Recognition of a 3-hydroxyacyl-CoA dehydrogenase family protein by a minibinder

The target is a 3-hydroxyacyl-CoA dehydrogenase family protein from Alphaproteobacteria. Its site combines a largely nonpolar helical surface with adjoining loops, and the binder is a 63-residue protein with three helices. None of these binders has been made or assayed, and every structure and effect on binding is computed.

Target sequence: MATAPEIDAAIIHGLALRLPILGVFAKADFTGLALSQAILSNKSYAPPPVRGRSDVLDKLVADGRTGVLAGAGYYDWPQEPAALFEARDRRLIALKQAMREIGTMAGLERDA

Starting binder sequence: SMSPEDKYVEKSLDAVLNLVRLGHMSAEEALSFLDWLGKKYSGNKYARRMIRIYKSIVRFLAQ

Folding the sequences together gives this model.
Amino acid sequence: MATAPEIDAAIIHGLALRLPILGVFAKADFTGLALSQAILSNKSYAPPPVRGRSDVLDKLVADGRTGVLAGAGYYDWPQEPAALFEARDRRLIALKQAMREIGTMAGLERDA
Amino acid sequence: SMSPEDKYVEKSLDAVLNLVRLGHMSAEEALSFLDWLGKKYSGNKYARRMIRIYKSIVRFLAQ
Repeated sequence: MATAPEIDAAIIHGLALRLPILGVFAKADFTGLALSQAILSNKSYAPPPVRGRSDVLDKLVADGRTGVLAGAGYYDWPQEPAALFEARDRRLIALKQAMREIGTMAGLERDA
Repeated sequence: SMSPEDKYVEKSLDAVLNLVRLGHMSAEEALSFLDWLGKKYSGNKYARRMIRIYKSIVRFLAQ
């Protein structure tokens, strides 16, 4: 099991960092919906009690709306994909720098 | 730069979190997939560490 500092670091600098910039749907479009659908339909791992399915995700993929690289997913993305990834990265870097300057309570030095 | 294998694992971990947060995948289902991914990449130290961390995140999200 990962330690508390490992979990907090991954949340702060990974998952949570992206949410203010992207939210959940735009984040999914940057990740790629074809991969998401493939994972959800993967038969190679142990069956869960209830296997998830999304008619919305299936429809998006069937319509070719597989995310930023395809020019559309949950959102329309008319800009060039490279420019969109660069714009996301620039915003993430700026936010990460601000967090380093402010500091986080999980990173607070506790020894004296 | 990261290897293609490391990139695939990271992207898969990100996609699993997307699926859980969007309500398309339960935490139990996600943990099963991550167990499989961990077995598949058991020889990759970076992948093992990242998968261990993401399993813990999924468990905390299920509270």

At the outset, the binder's first helix lies along the target's helical surface from V24 to L40. Its second helix meets the target loop around Y45, and its third reaches the target's N-terminal region near I7 and I11. Each trial makes substitutions in the baseline, the best design up to that point, and is compared with it.

Trial 1 makes M25I+E28Q, and predicted affinity decreases. In the baseline, the binder's loop residue M25 rests on target L40, while its E28, in the second helix, has no lasting contact. The variant yields no reliable pose. A branched isoleucine may fit less well than a flexible methionine, but the two substitutions cannot be judged separately.

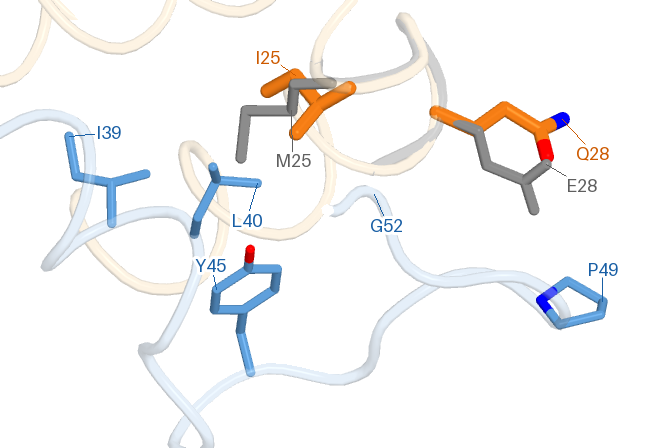
M25I+E28Q near target I39, L40, Y45 and P49, with old side chains in gray, new ones in orange and target residues in blue. Throughout, dashed lines are the polar contacts of just the one model drawn; the discussion ignores those that don't recur across predictions.

In trial 2, L22Y comes out behind in the prediction. The leucine, on the binder's first helix, sits against target V24, F25 and Y74, whereas the tyrosine variant cannot be placed with confidence. This hydrophobic cluster probably has little room for a longer side chain with a polar tip.

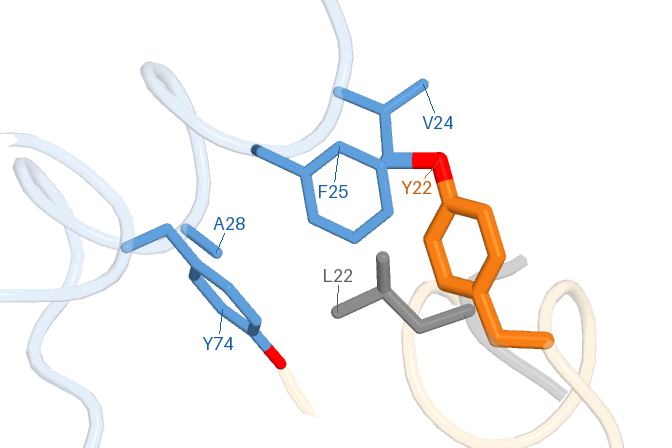
L22Y beside target V24, F25, A28 and Y74.

Trial 3, F60W, leaves predicted affinity about the same. The phenylalanine on the binder's third helix touches target I7, and the tryptophan finds no steady partner. Since that loss costs nothing evident, the contact seems peripheral. The baseline keeps F60.

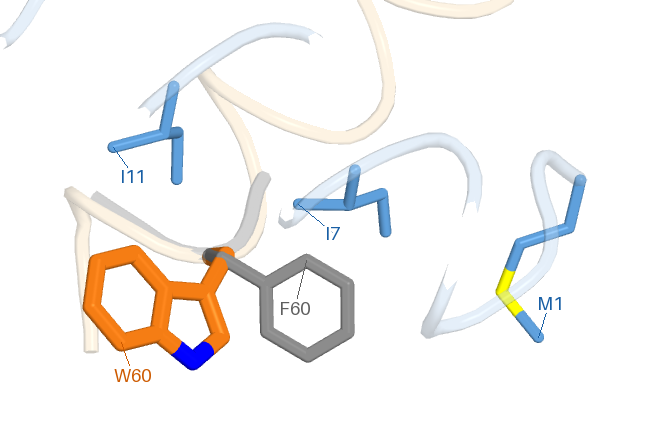
F60W near target M1, I7 and I11.

With H24V in trial 4, predicted affinity increases. The histidine, in the loop after the binder's first helix, touches target S54 and hydrogen bonds to it. Valine gives up the bond but lies against target L40 and R53 as well as S54, and this broader packing may outweigh the loss. H24V enters the baseline.

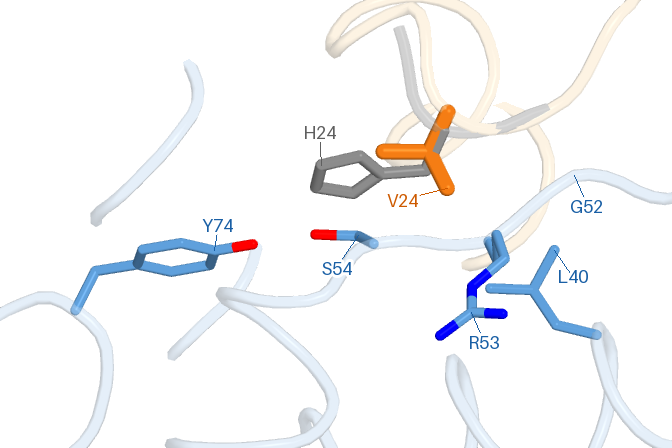
H24V among target L40, G52, R53, S54 and Y74.

Trial 5 combines L19Y+R49K and is predicted to diminish binding. Binder L19, in the first helix, nestles among target S36, I39 and L40. Tyrosine keeps S36, reaches target L57 and hydrogen bonds to target Y74, but leaves I39 and L40. Binder D14, A15 and N18 also lose packing, which suggests that the ring unseats the helix. In the third helix, R49K removes only a faint contact with target E6, though its share is unresolved.

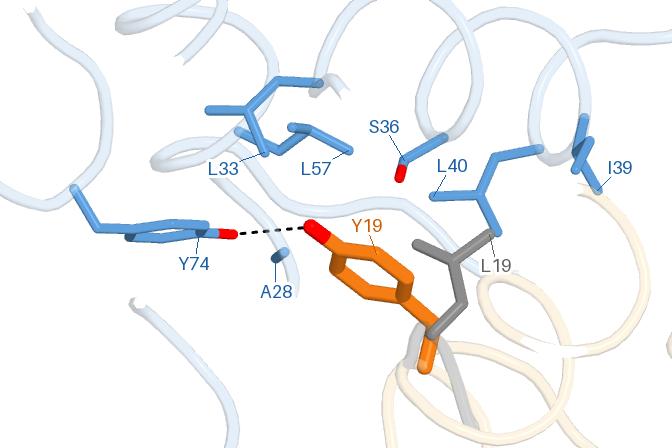
L19Y with target S36, I39, L40, L57 and Y74.

In trial 6, V24D+W36Y scores above the baseline in the prediction. The binder's new loop aspartate keeps only target S54 of the valine's partners, and on the second helix tyrosine lies against target S44 and Y45 just as tryptophan does. These contacts do not explain the gain, and neither substitution can be credited alone. Both are carried forward.

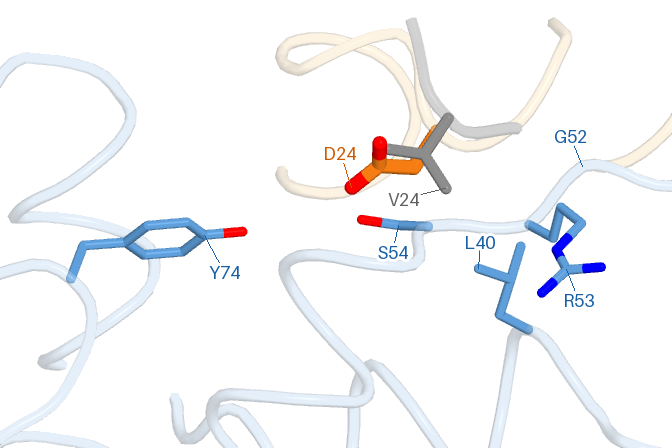
V24D near target L40, G52, R53 and S54.

Trial 7, F33L+Y36F, is predicted to destabilize the complex severely. In the baseline, binder F33 touches target I39 and Y45, and binder Y36 touches target S44 and Y45, so two rings from the second helix meet one target tyrosine. The variant has no dependable pose. Losing the ring at 33, the hydroxyl at 36, or both may be responsible.

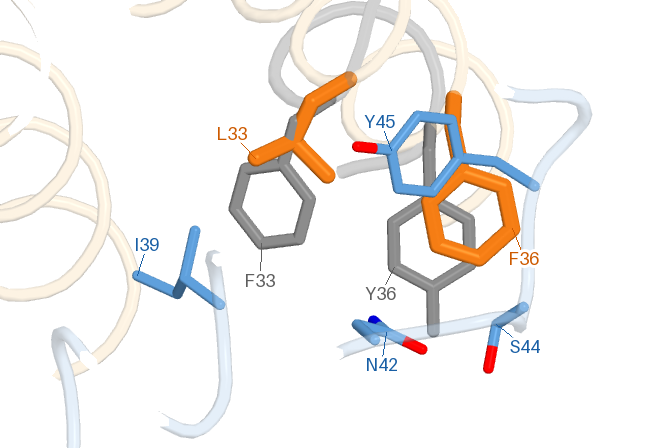
F33L+Y36F facing target I39, N42, S44 and Y45.

R21L, in trial 8, is predicted to boost binding. The arginine on the binder's first helix only grazes target L19 and V24, while leucine settles against that valine. A compact nonpolar side chain plausibly suits this hydrophobic spot better than a long charged one. The baseline now includes R21L.

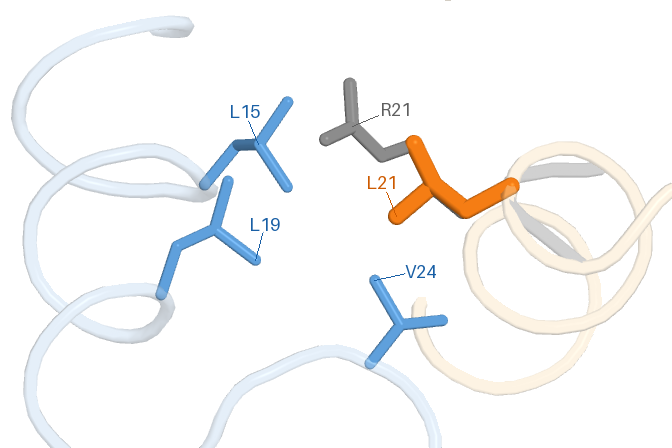
R21L beside target L15, L19 and V24.

Trial 9 makes A15W, and predicted affinity decreases sharply. The alanine's methyl group, on the binder's first helix, lies directly against target L35. With tryptophan, no credible pose emerges. The helices probably approach too closely here to admit an indole ring.

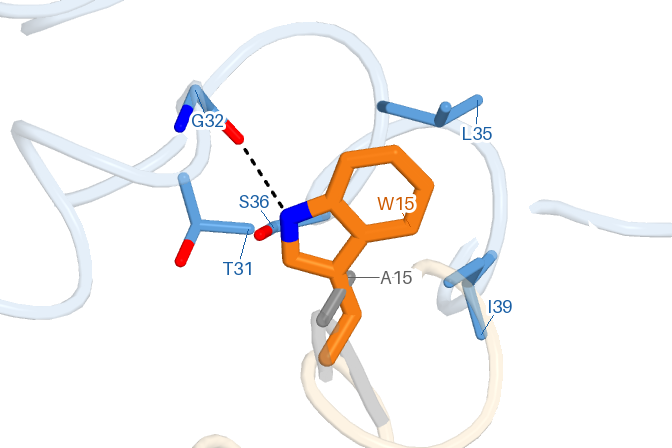
A15W near target T31, G32, L35, S36 and I39.

In trial 10, N18R+I57S comes out far behind in the prediction. Binder N18 hydrogen bonds to target K27 and T31. Arginine touches target V24 and A28 but forfeits both bonds and brings a positive charge close to K27. Binder K11 and D14 lose contacts too. On the third helix, I57 packs against target A10 and I11, whereas serine merely brushes target I7 and I11. Either change could be costly, and a few new contacts elsewhere evidently do not compensate.

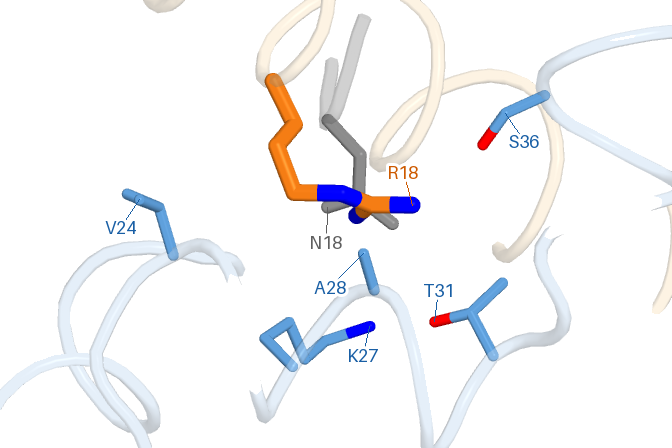
N18R with target V24, K27, A28 and T31.

Trial 11, D14K+L19W, is predicted to diminish binding greatly. Binder D14 forms a salt bridge with target K27 and a hydrogen bond with target T31, while binder L19 occupies the patch at target S36, I39 and L40. The variant gives no trustworthy pose. Charge repulsion from the lysine and crowding by the tryptophan are both plausible, and the latter would agree with the result for L19Y+R49K.

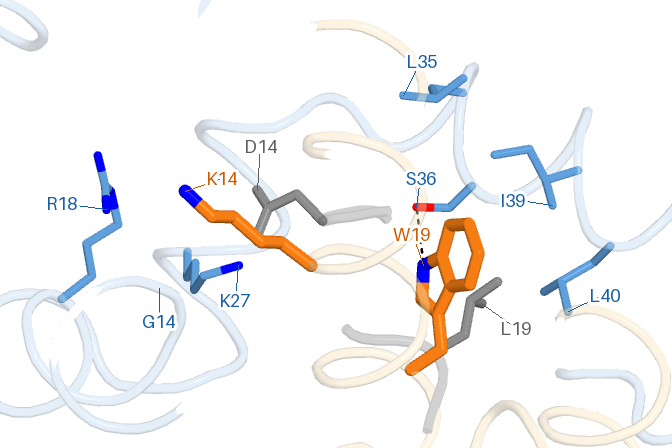
D14K+L19W near target K27, L35, S36, I39 and L40.

With Y36N+R59H in trial 12, predicted affinity decreases. The binder's tyrosine spans target S44 and Y45, but the shorter asparagine reaches only Y45. Binder position 59, on the third helix, has no stable contact as either residue. The lost ring is therefore the likelier cause, although this trial does not isolate it.

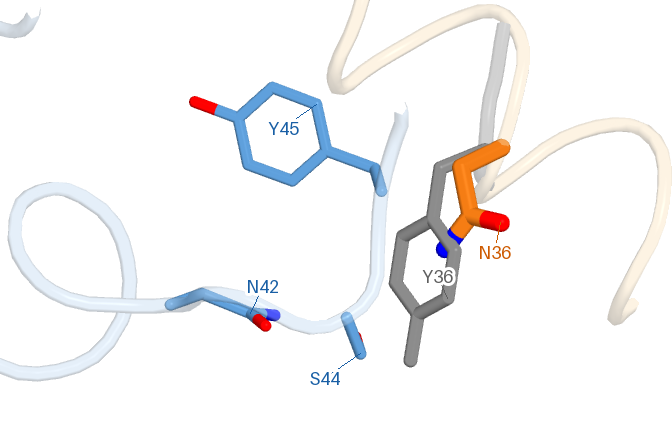
Y36N facing target N42, S44 and Y45.

Trial 13 makes Y36R alone and scores far below the baseline in the prediction. Arginine also keeps target Y45 and loses S44. Binder S32 and I57 lose packing, while binder D24 gains a hydrogen bond to target S54 and binder M25 reaches target I39. A flexible, charged chain seems a poor replacement for a flat ring against this loop.

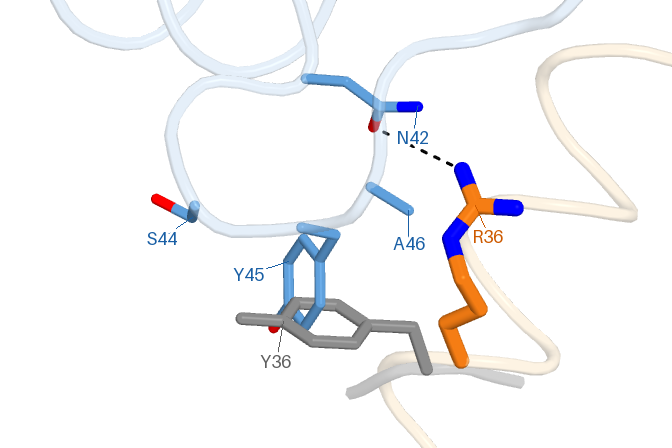
Y36R near target N42, S44, Y45 and A46.

In trial 14, Y54E makes no appreciable difference to predicted binding. The tyrosine on the binder's third helix scarcely reaches target G14, and glutamate has no persistent contact, so the position appears marginal. A new hydrogen bond from binder S32 to the backbone of target A46 brings no net gain. The baseline retains Y54.

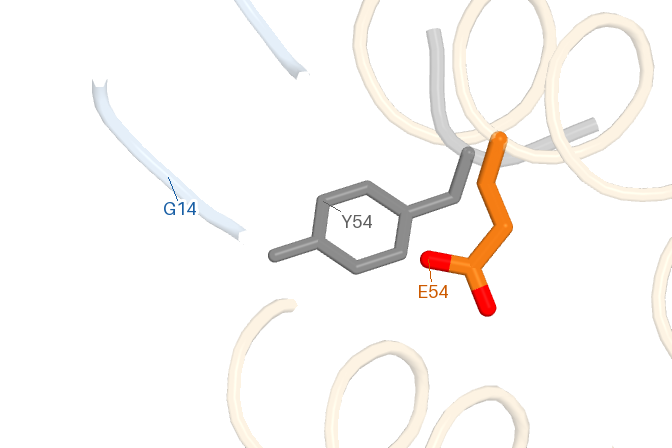
Y54E near target G14.

Trial 15, I57T, is predicted to destabilize the complex. The binder's isoleucine covers target A10 and I11, while threonine holds only I11. New contacts from binder I53 to target A2 and E6 do not make up the difference. Threonine is branched like isoleucine but smaller and more polar, so hydrophobic bulk seems to matter, consistent with the serine in trial 10.

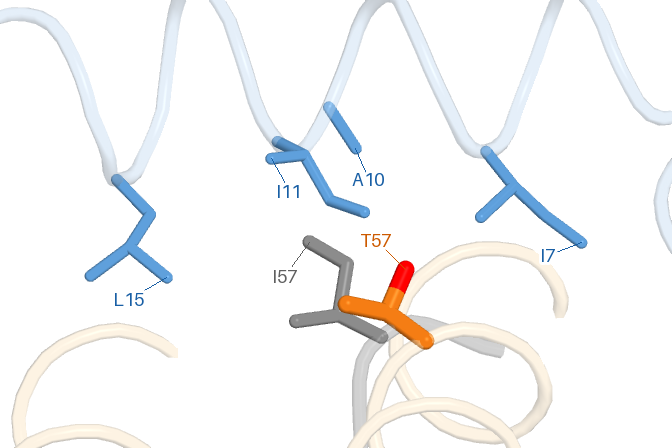
I57T among target I7, A10, I11 and L15.

In trial 16, K11R+F33Y comes out ahead in the prediction. On the binder's first helix, lysine lies against target T31 and L35, whereas arginine keeps L35 and hydrogen bonds to the backbone of T31. Tyrosine at binder position 33 preserves the phenylalanine's contacts with target I39, N42 and Y45, and binder M25 now touches I39 too. The added hydrogen bond is a plausible source of the gain, but the substitutions are not tested apart. Both join the baseline.

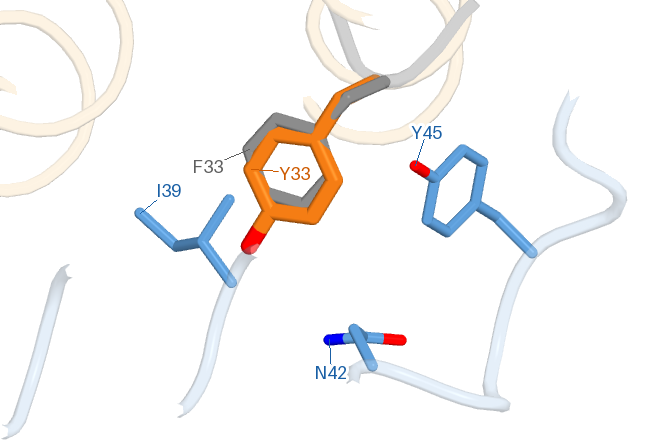
F33Y against target I39, N42 and Y45.

Trial 17 makes E28R+F60Y, and predicted affinity decreases. Binder E28, which in this baseline rests on target P48, gives way to an arginine on target P49. At binder position 60, a glancing contact with target I11 becomes packing on target I7. The contacts offer no clear explanation, though the charge reversal may be unfavorable near the loop that carries target R51.

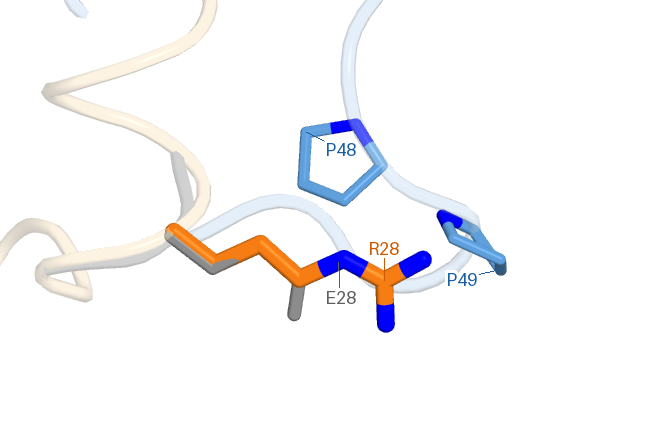
E28R beside target P48 and P49.

The best design is the one from trial 16. It differs from the start by K11R+R21L+H24D+F33Y+W36Y, its predicted affinity is far higher, and its interface is modelled with confidence.

Best binder sequence: SMSPEDKYVERSLDAVLNLVLLGDMSAEEALSYLDYLGKKYSGNKYARRMIRIYKSIVRFLAQ

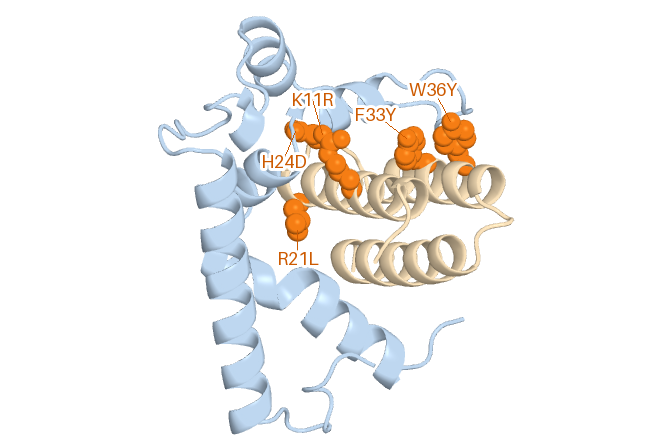
The whole final complex, with the target in pale blue, the binder in pale orange and the side chains that differ from the start as orange spheres.

The predictions favor a closely fitted first helix as the core of the interface. Binder D14 and N18 supply acidic and amide partners for target K27 and T31, and R11 adds a bond to the target backbone. Binder position 15 appears to need a small side chain against target L35. Leucines suit binder position 19, against target I39 and L40, and positions 21 and 22, against target V24. Large aromatics at binder positions 15, 19 and 22 and positive charges at 14 and 18 are best avoided, although only 15 and 22 are changed in isolation.

Around target Y45, the predictions favor aromatic rings at binder positions 33 and 36, with tyrosine at both in the best design and arginine at 36 strongly disfavored. That design keeps binder M25 on target I39 and L40, and binder E29 in a salt bridge with target R51. At binder position 24, valine is preferred to histidine, while aspartate is supported only together with W36Y. On the third helix, binder R52 pairs with target E6, and position 57 does better with isoleucine than with a small polar residue. Binder positions 54 and 60 each tolerate a single substitution and appear to add little to predicted binding.